A glutamine on one of the target's helices sits where the binder's CDR2 and CDR3 loops meet, with leucines and charged residues around it. The target is an antitoxin SocA-like Panacea domain-containing protein from Bacillota, possibly just one domain of it, and the binder is a nanobody. All structures and outcomes here come from calculation, and none from laboratory measurement.

Target: MTASALEVAKWFIKNDLDNPRNKYDGNMKIQKLLYFAQLIHLALYGDVLFDDPILAYENGSVVEHVRQRYKNDNSEFVAEAKNANIVLTDEEQNTLILTAEIFGKLSASELSDLNHLHRGWREALERSKRNGFHYRENGVISMTSVKNHDLEKVKQMLKAHQSTKQINDNCEVINGTTFYYDPRELTITDEIISILESFRGTESAYSISLDENREIVIY

Starting nanobody: EVQLVESGGGLVQAGDSLRLSCTASGRTSSILNMAWFRQAPGKEREFVSVISKILGITDYADSVRGRFSISADSAKNTVYLQMNSLKPEDTAVYYCAVSNRFDFGRARRENYINHWGQGTQVTVSS

Folding the sequences together gives this model.
């Protein structure tokens, strides 16, 4: 079952990705995150994340009913998002986590600049402008155009993110607890994972290493 | 549910080449990494190679680097392992494996594998 753009927006709000949270800037950022989440999902899984149309506006991509909800019912919408039990498939969750990791720290302006590089957006914007008037309903971004012209850019961003993530990946997360280690000195085996799964501590994070007897030390 | 079927194993002489294939079927859209592991008699199963299905990034165990080459046909959900300059030490049951996690480096570890094939025997005689 395909998620709705509204549910995805609630996930972003629940994770405080609509920063700064105000009717204009937060809305702009949510709209751009929706666009990039859709493209990441297409790149990884070949399917759309949501069926809601994405329109081309001057400042980038917009899902109109989400924009209106955030603008007109901001406090209620934010409260709904904070209290929501958002159920996602594994694929949807992967998409949203990656969206947050890659794009979540960028400003709405930076996201808009990236969106403006995309051909699908530009073609849709051009379709929306006729005889000096702007008919926004005619500016639906074609997912076929995105697949043909813009997904390679997104795949390059995913590849770069994967490389950065691999270099910094020196921990295991077990039962909500983080265990840091030096990968040059310790190779994580199934036996080590079993030991960590049985560990009961009071801190959110620990370090692990091997002693001279090749036994795990948790510190 | 994902099913993995390996093929291409067999008996070969040291120095020969062999090509393994593995086709995934079922709920394959969630697969992000495809890998090969192997288990020699009396030994623990060990990582051989991994490829990112969509991104094409590859990695190899040091013992096979330069001799083995992994590739994938994403349209067919098939991963291949080209094994050149085979040694008696390469004798093992070779397992196809898949991971649904984006974290490519973690797909080298058994605990991050979501589904396993039944394995195909490779025997390299001296």
């Amino acid at each position: 079952m395909t998620a709705s753009a509204l549910e995805v927006a609630k996930w972003f709000i629940k994770n405080d990705l609509d920063n700064p949270r105000n009717k204009y800037d937060g809305n702009m950022k949510i709209q751009k995150l929706l666009y990039f989440a859709q493209l990441i999902h297409l790149a990884l899984y070949g399917d759309v994340l949501f069926d809601d149309p994405i329109l081309a506006y001057e400042n980038g991509s917009v899902v109109e009913h989400v924009r209106q909800r955030y603008k007109n019912d901001n406090s209620e919408f934010v409260a709904e998002a904070k209290n929501a039990n958002i159920v996602l498939t594994d694929e949807e969750q992967n998409t949203l986590i990656l969206t947050a990791e890659i794009f979540g720290k960028l400003s709405a302006s930076e996201l808009s600049d990236l969106n403006h590089l995309h051909r699908g957006w530009r073609e849709a914007l051009e379709r929306s402008k006729r005889n000096g008037f702007h008919y926004r309903e005619n500016g639906v971004i074609s997912m076929t155009s995105v697949k043909n012209h813009d997904l390679e850019k997104v795949k390059q961003m995913l590849k770069a993110h994967q490389s950065t993530k691999q270099i910094n990946d020196n921990c295991e997360v077990i039962n909500g607890t983080t265990f840091y280690y030096d990968p040059r000195e310790l190779t994580i085996t199934d036996e080590i994972i079993s030991i960590l799964e049985s560990f009961r501590g009071t801190e959110s994070a620990y370090s692990i290493s091997l002693d001279e007897n090749r036994e795990i030390v948790i510190y | 549910e994902v099913q993995l079927v390996e093929s291409g194993g067999g008996l070969v002489q040291a120095g020969d080449s062999l090509r393994l294939s593995c086709t995934a079927s079922g709920r394959t859209s969630s697969i992000l990494n495809m890998a090969w592991f192997r288990q020699a008699p009396g030994k623990e199963r060990e990582f051989v190679s991994v490829i990112s299905k969509i991104l094409g990034i590859t990695d190899y165990a040091d013992s096979v680097r330069g001799r083995f080459s992994i590739s994938a046909d994403s349209a067919k959900n098939t991963v291949y392992l080209q094994m050149n300059s085979l040694k008696p030490e390469d004798t093992a049951v070779y397992y196809c494996a898949v991971s649904n996690r984006f974290d490519f480096g973690r797909a080298r570890r058994e605990n991050y594998i979501n589904h396993w094939g039944q394995g195909t025997q490779v025997t390299v005689s001296s």

Nanobody residues are numbered sequentially, without an antibody numbering scheme. Substitutions are always in the binder. Each variant is made from the baseline, the best design so far, and compared with it.

Binder D59, in CDR2, makes no steady contact with the target. Does D59R compromise predicted recognition?

Result: Yes, predicted recognition is compromised, and the baseline stays. The variant cannot be placed reliably on the target. The charge is reversed, but the contacts do not explain why that matters.

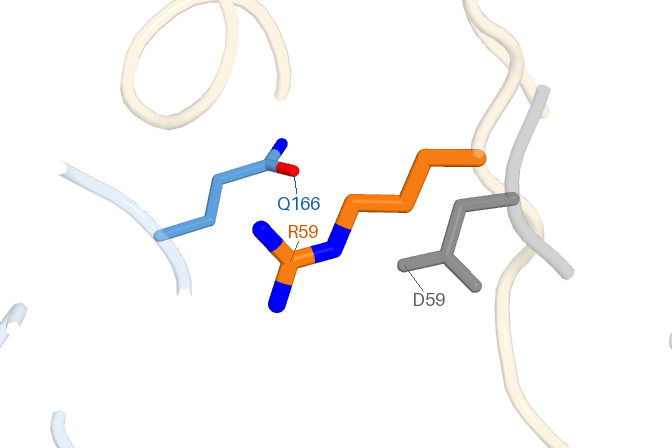
D59R near target Q166, with the old side chain gray, the new one orange and target residues blue. These views use one predicted model apiece and draw its polar contacts as dashes; only those that persist from model to model count as bonds in the text.

Binder F104, in CDR3, rests against target Q162 and hydrogen-bonds to it through the backbone. What does F104Y do to the modelled interaction?

Result: It loosens the modelled interaction greatly, and the baseline stays. No dependable arrangement of the complex emerges. Tyrosine adds only a hydroxyl, so this spot may tolerate the extra length or polarity poorly.

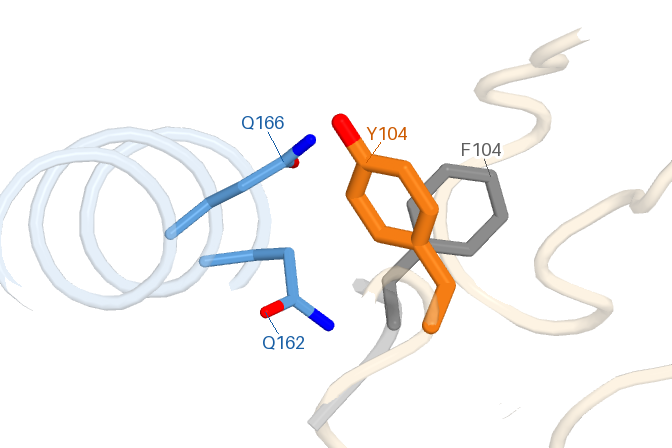
F104Y laid onto the baseline's pose, with target Q162 and Q166.

Binder D103, in CDR3, lies against target K165 and forms a salt bridge with it. How does D103Y rate as a modification to predicted binding?

Result: Beneficial, most likely, and D103Y joins the baseline. The tyrosine hydrogen-bonds to target E101 and H161 and lies against H161 and K165, while binder L55 gains contact with target K155. A large ring with a polar tip seems to repay the lost salt bridge by reaching more of the helical surface.

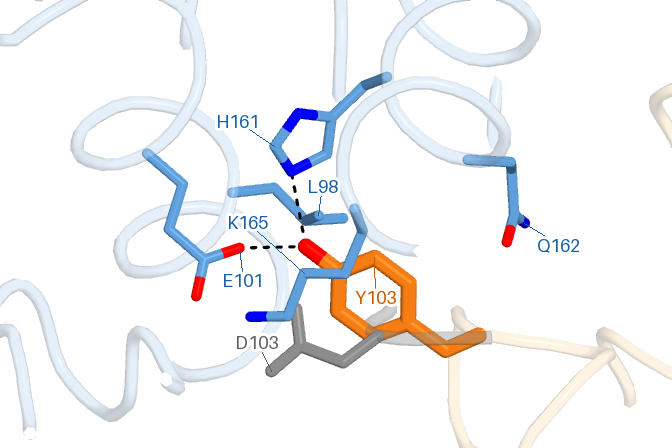
D103Y with target L98, E101, H161, Q162 and K165.

Binder S29, in CDR1, grazes target Y45. Binder F102, in CDR3, nestles among target L44, L98, L158 and Q162, with a backbone hydrogen bond to Q162. Would S29Q/F102D be a stronger or a weaker candidate?

Result: Much weaker, by prediction, and the baseline stays. The model finds no convincing fit. A carboxylate among leucines is the likelier cause, since burying charge is costly, but the substitutions are not separated.

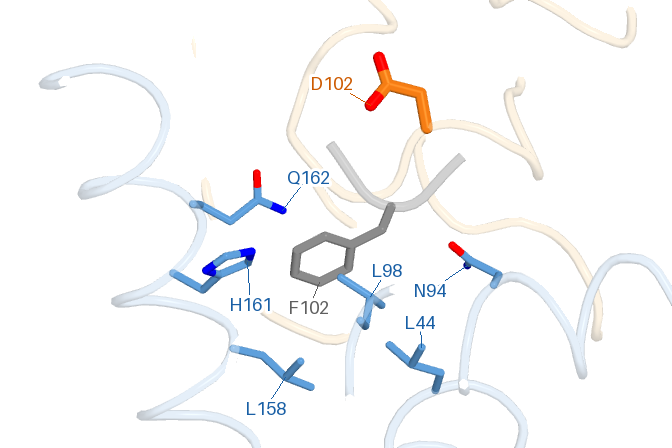
F102D laid onto the baseline's pose, with target L44, N94, L98, L158, H161 and Q162.

Binder L32, in CDR1, sits against target L44 and Y45. Does L32F leave predicted binding intact?

Result: No, it severely impairs predicted binding and is dropped. The binder's placement becomes uncertain. Both side chains are hydrophobic, which suggests a problem of shape: a rigid ring may not fit where leucine does.

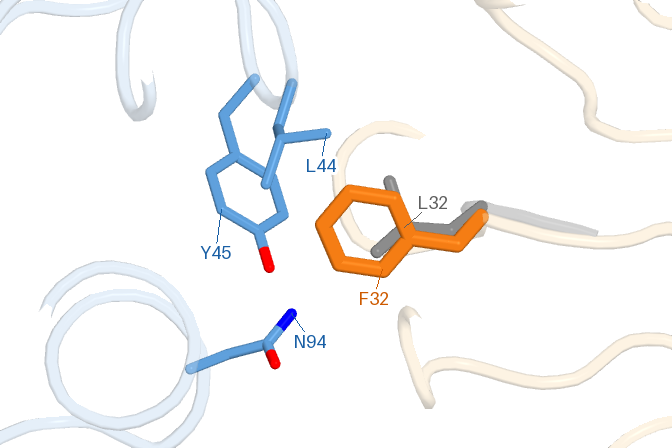
L32F laid onto the baseline's pose, with target L44, Y45 and N94.

Binder R106, in CDR3, forms a salt bridge with E172 on a target strand. Does R106F compromise predicted recognition?

Result: Yes, predicted recognition is badly compromised, and arginine stays. No trustworthy complex is modelled. Phenylalanine cannot pair with a glutamate, so the lost salt bridge is a plausible cause.

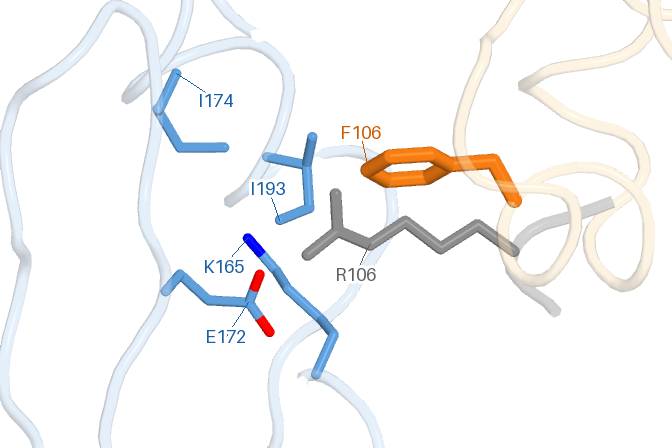
R106F laid onto the baseline's pose, with target K165, E172, I174 and I193.

The baseline still has L32 against target L44 and Y45, and R106 paired with target E172. What does L32Y/R106N do to the modelled interaction?

Result: It loosens the modelled interaction greatly, and neither substitution is kept. The binder has no well-defined position. Either could be responsible, since tyrosine again puts a ring at 32 and asparagine, though polar, lacks arginine's charge and reach.

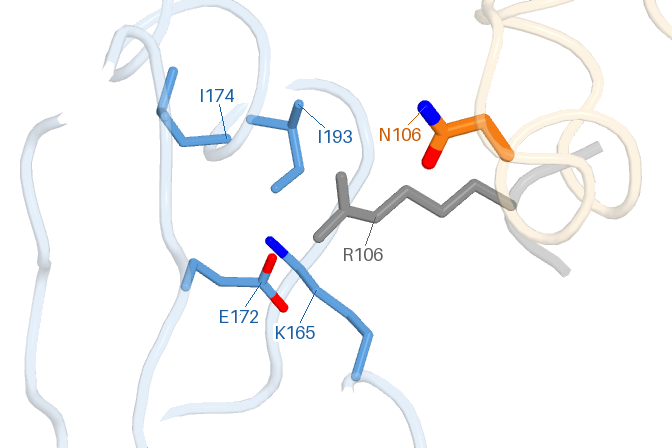
R106N laid onto the baseline's pose, with target K165, E172, I174 and I193.

In CDR3, binder F104 rests against target Q162, and G105 just brushes target Q166. How does F104I/G105N rate for predicted binding?

Result: Beneficial, most likely, and both enter the baseline. I104 keeps the contact with Q162 and N105 hydrogen-bonds to target N168, although binder Y103 loses contact with target K165. Position 104 evidently needs no ring, and an amide at 105 may suit the polar target loop. The credit cannot be divided.

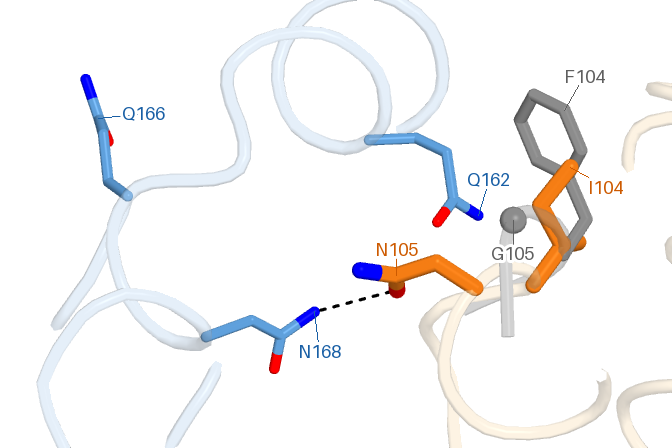
F104I/G105N with target Q162, Q166 and N168.

Further along CDR3, binder E110 has no lasting target contact, and N111 leans on target I193. Would E110R/N111G be a stronger or a weaker candidate?

Result: Stronger, the prediction suggests, and both are carried forward. The binder shifts on the target, and Y103 regains K165. R110 finds no steady partner, and G111 only skims target I188 and T189, so direct contacts explain little. Glycine may let the loop settle differently, or the charge reversal may suit the site's acidic residues.

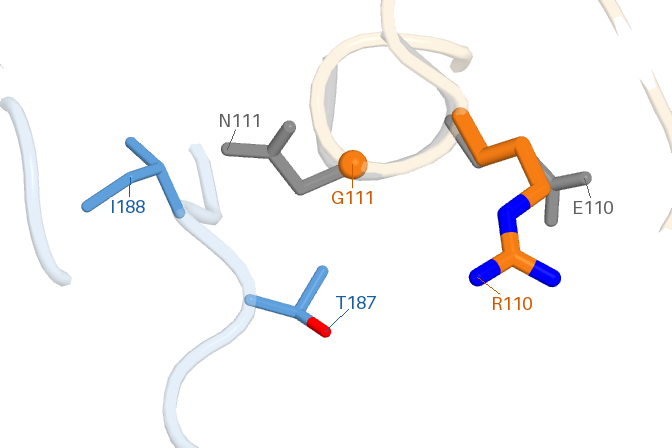
E110R/N111G with target T187 and I188, the old binder laid onto the new pose.

Binder F102 still sits among target L44, L98, L158 and Q162, while N105 now only brushes target K165 and Q166. Does F102R/N105T leave predicted binding intact?

Result: No, predicted binding is severely impaired, and the baseline stays. The complex cannot be modelled with confidence. A charge in the leucine patch is again the natural suspect, though threonine's part is unknown.

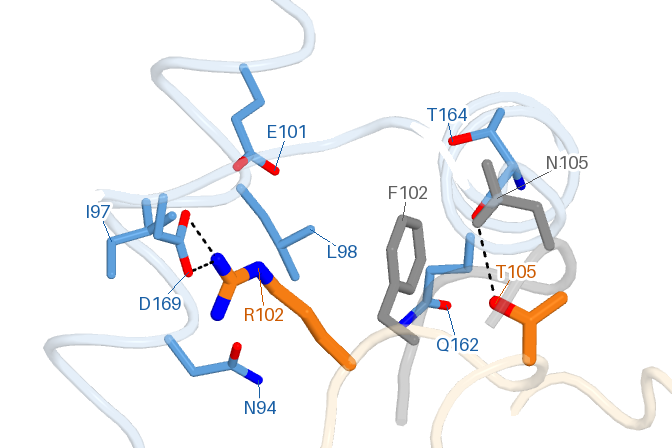
F102R/N105T with target N94, I97, L98, E101, Q162, T164 and D169.

Binder I57, in CDR2, touches target K159 and Q162. Binder Y103 hydrogen-bonds to target E101 and H161 and lies against H161 and K165. Does I57Q/Y103I compromise predicted recognition?

Result: Yes, predicted recognition suffers heavily, and the pair is dropped. Q57 keeps K159 and hydrogen-bonds to target S163 but leaves Q162, while I103 keeps only K165. Binder I54 also loses target K155, and I104 loses its backbone bond to Q162. Isoleucine cannot supply tyrosine's side-chain hydrogen bonds, which probably explains part of the decline.

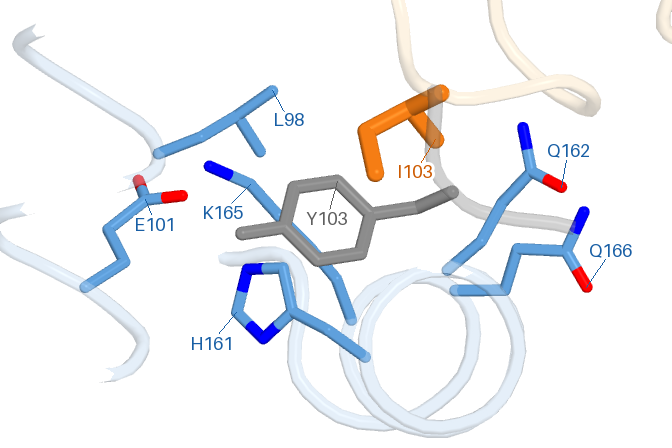
Y103I with target L98, E101, H161, Q162, K165 and Q166.

Binder Y112, in CDR3, hydrogen-bonds to target E172 and lies against E172, I188 and I193. What does Y112W do to the modelled interaction?

Result: Nothing notable; the modelled interaction holds, and the baseline keeps tyrosine. Tryptophan retains E172 and I193 and trades I188 for I174. Binder R106 and G111 gain hydrogen bonds to the backbones of target V173 and D190, respectively, while binder S30 loses target E91. Either aromatic hydrogen-bond donor seems to serve.

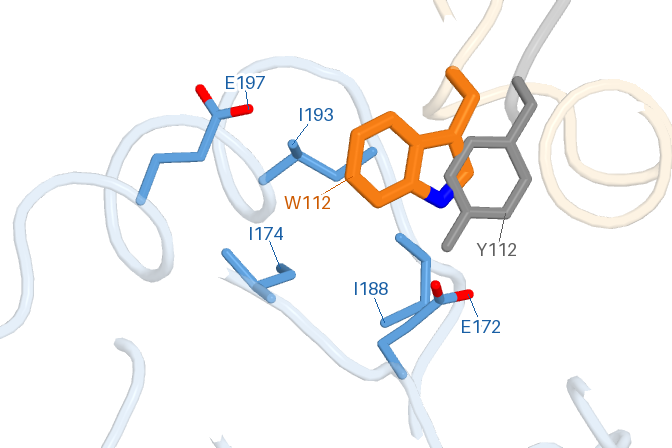
Y112W with target E172, I174, I188, I193 and E197.

Binder Y103 still reaches target E101, H161 and K165. How does Y103G rate for predicted binding?

Result: Harmful, most likely, and tyrosine stays. Glycine only grazes target Q162, and binder F102 and I104 both lose their backbone bonds to that glutamine. Besides making its own contacts, the tyrosine appears to hold its neighbors in place.

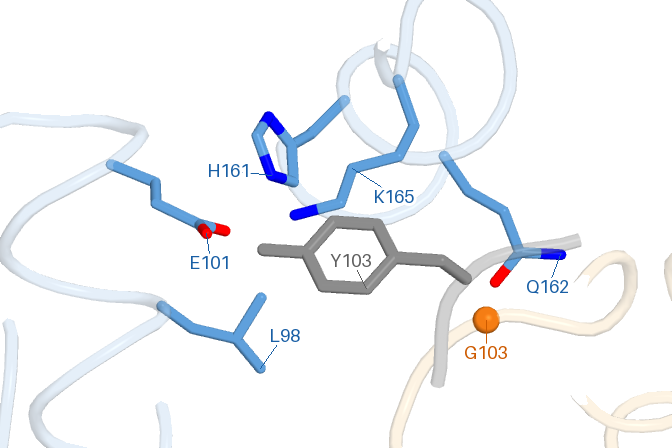
Y103G with target L98, E101, H161, Q162 and K165.

Binder I54, in CDR2, touches target L44 and K155, and N100, in CDR3, hydrogen-bonds through its backbone to target N94. Would I54V/N100L be a stronger or a weaker candidate?

Result: Stronger, by prediction, and both join the baseline. V54 and L100 keep the same contacts, as a backbone bond can survive a change of side chain. Binder R27, in CDR1, gains a salt bridge with target E91. A subtle adjustment of the loops may be responsible, but neither substitution can be singled out.

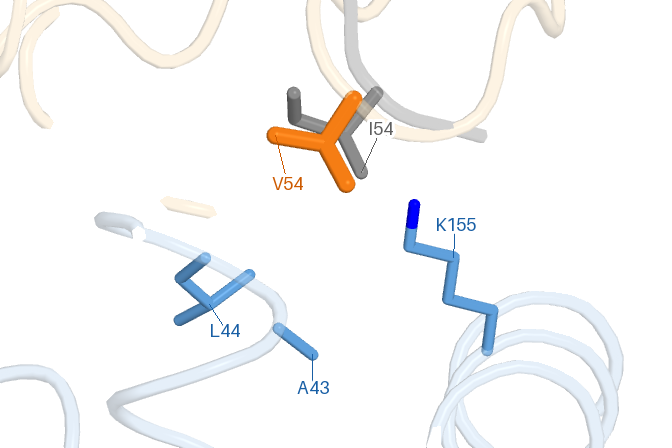
I54V with target A43, L44 and K155.

Binder F102 remains among the target's leucines and Q162, and G111 now shares a backbone-to-backbone hydrogen bond with target D190. Does F102T/G111N leave predicted binding intact?

Result: No, it severely impairs predicted binding, and the baseline stays. No reliable binding arrangement is found. Threonine is probably too small and polar to cover the leucines. Earlier baselines accommodate N111, though restoring it could also disturb the shifted loop.

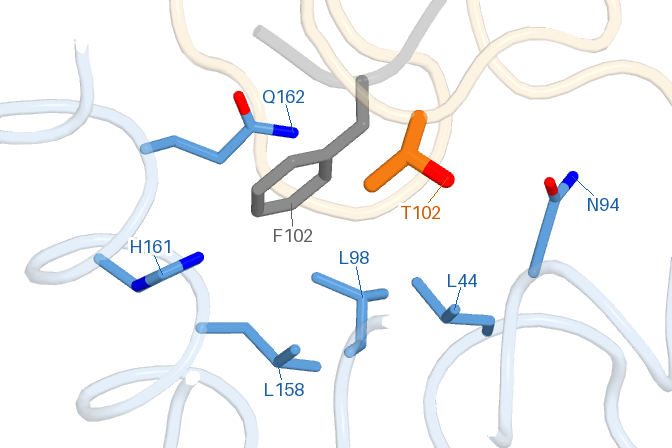
F102T laid onto the baseline's pose or its own is not distinguished here.

Binder Y103 contacts target E101, H161 and K165, while I104 rests on target Q162 and bonds to it through the backbone. Does Y103N/I104Y compromise predicted recognition?

Result: Yes, predicted recognition is badly compromised, and neither is kept. N103 turns to Q162, touching and hydrogen-bonding to it in place of the tyrosine's partners. Y104 touches Q162 without the backbone bond. Binder F102 loses its own bond to Q162, I57 loses contact with it, and L55 loses target K155. Both substitutions may contribute, given the earlier results for removing tyrosine at 103 and adding it at 104.

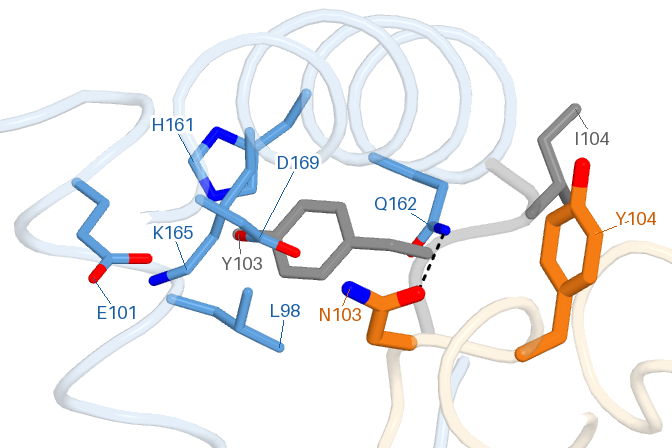
Y103N/I104Y with target L98, E101, H161, Q162, K165 and D169.

The best design is therefore I54V/N100L/D103Y/F104I/G105N/E110R/N111G. It is predicted to bind far better than the starting nanobody, and its interface is modelled with confidence.

Final nanobody: EVQLVESGGGLVQAGDSLRLSCTASGRTSSILNMAWFRQAPGKEREFVSVISKVLGITDYADSVRGRFSISADSAKNTVYLQMNSLKPEDTAVYYCAVSLRFYINRARRRGYINHWGQGTQVTVSS

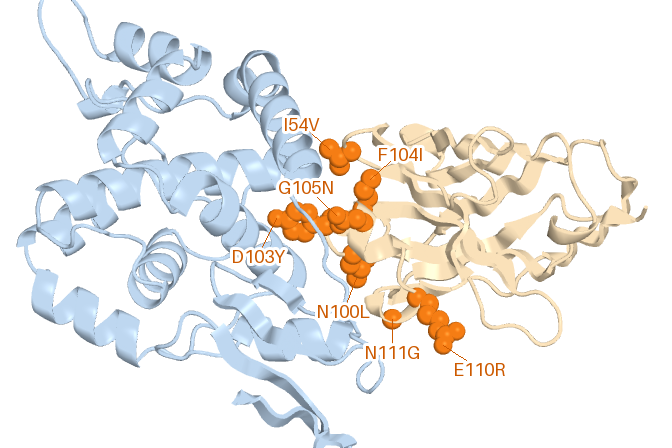
The final complex, with the target pale blue, the binder pale orange and side chains that differ from the start as orange spheres.

The predictions favor an interface built on binder positions 102 to 104. Phenylalanine at 102 covers target L44, L98 and L158, and tyrosine at 103 reaches target E101, H161 and K165. Position 104 accepts isoleucine or phenylalanine, and the backbones of 102 and 104 both bond to target Q162. Aliphatic side chains at binder 32, 54, 55 and 57 cover the adjoining helical surface.

Around this core, the predictions favor positive charges and hydrogen-bond donors facing the target's acidic residues. Binder R106 pairs with target E172, which also accepts a bond from tyrosine or tryptophan at 112. Binder R27, R101 and R109, never varied, pair with target E91, with D190 and E197, and with D169, respectively. Glycine at 111 lies backbone to backbone with target D190.

The predictions argue against rings at 32, arginine at 59, tyrosine at 104, and giving up Y103 or R106. They also disfavor charged or small polar residues at 102, although each of those is tested only alongside another substitution.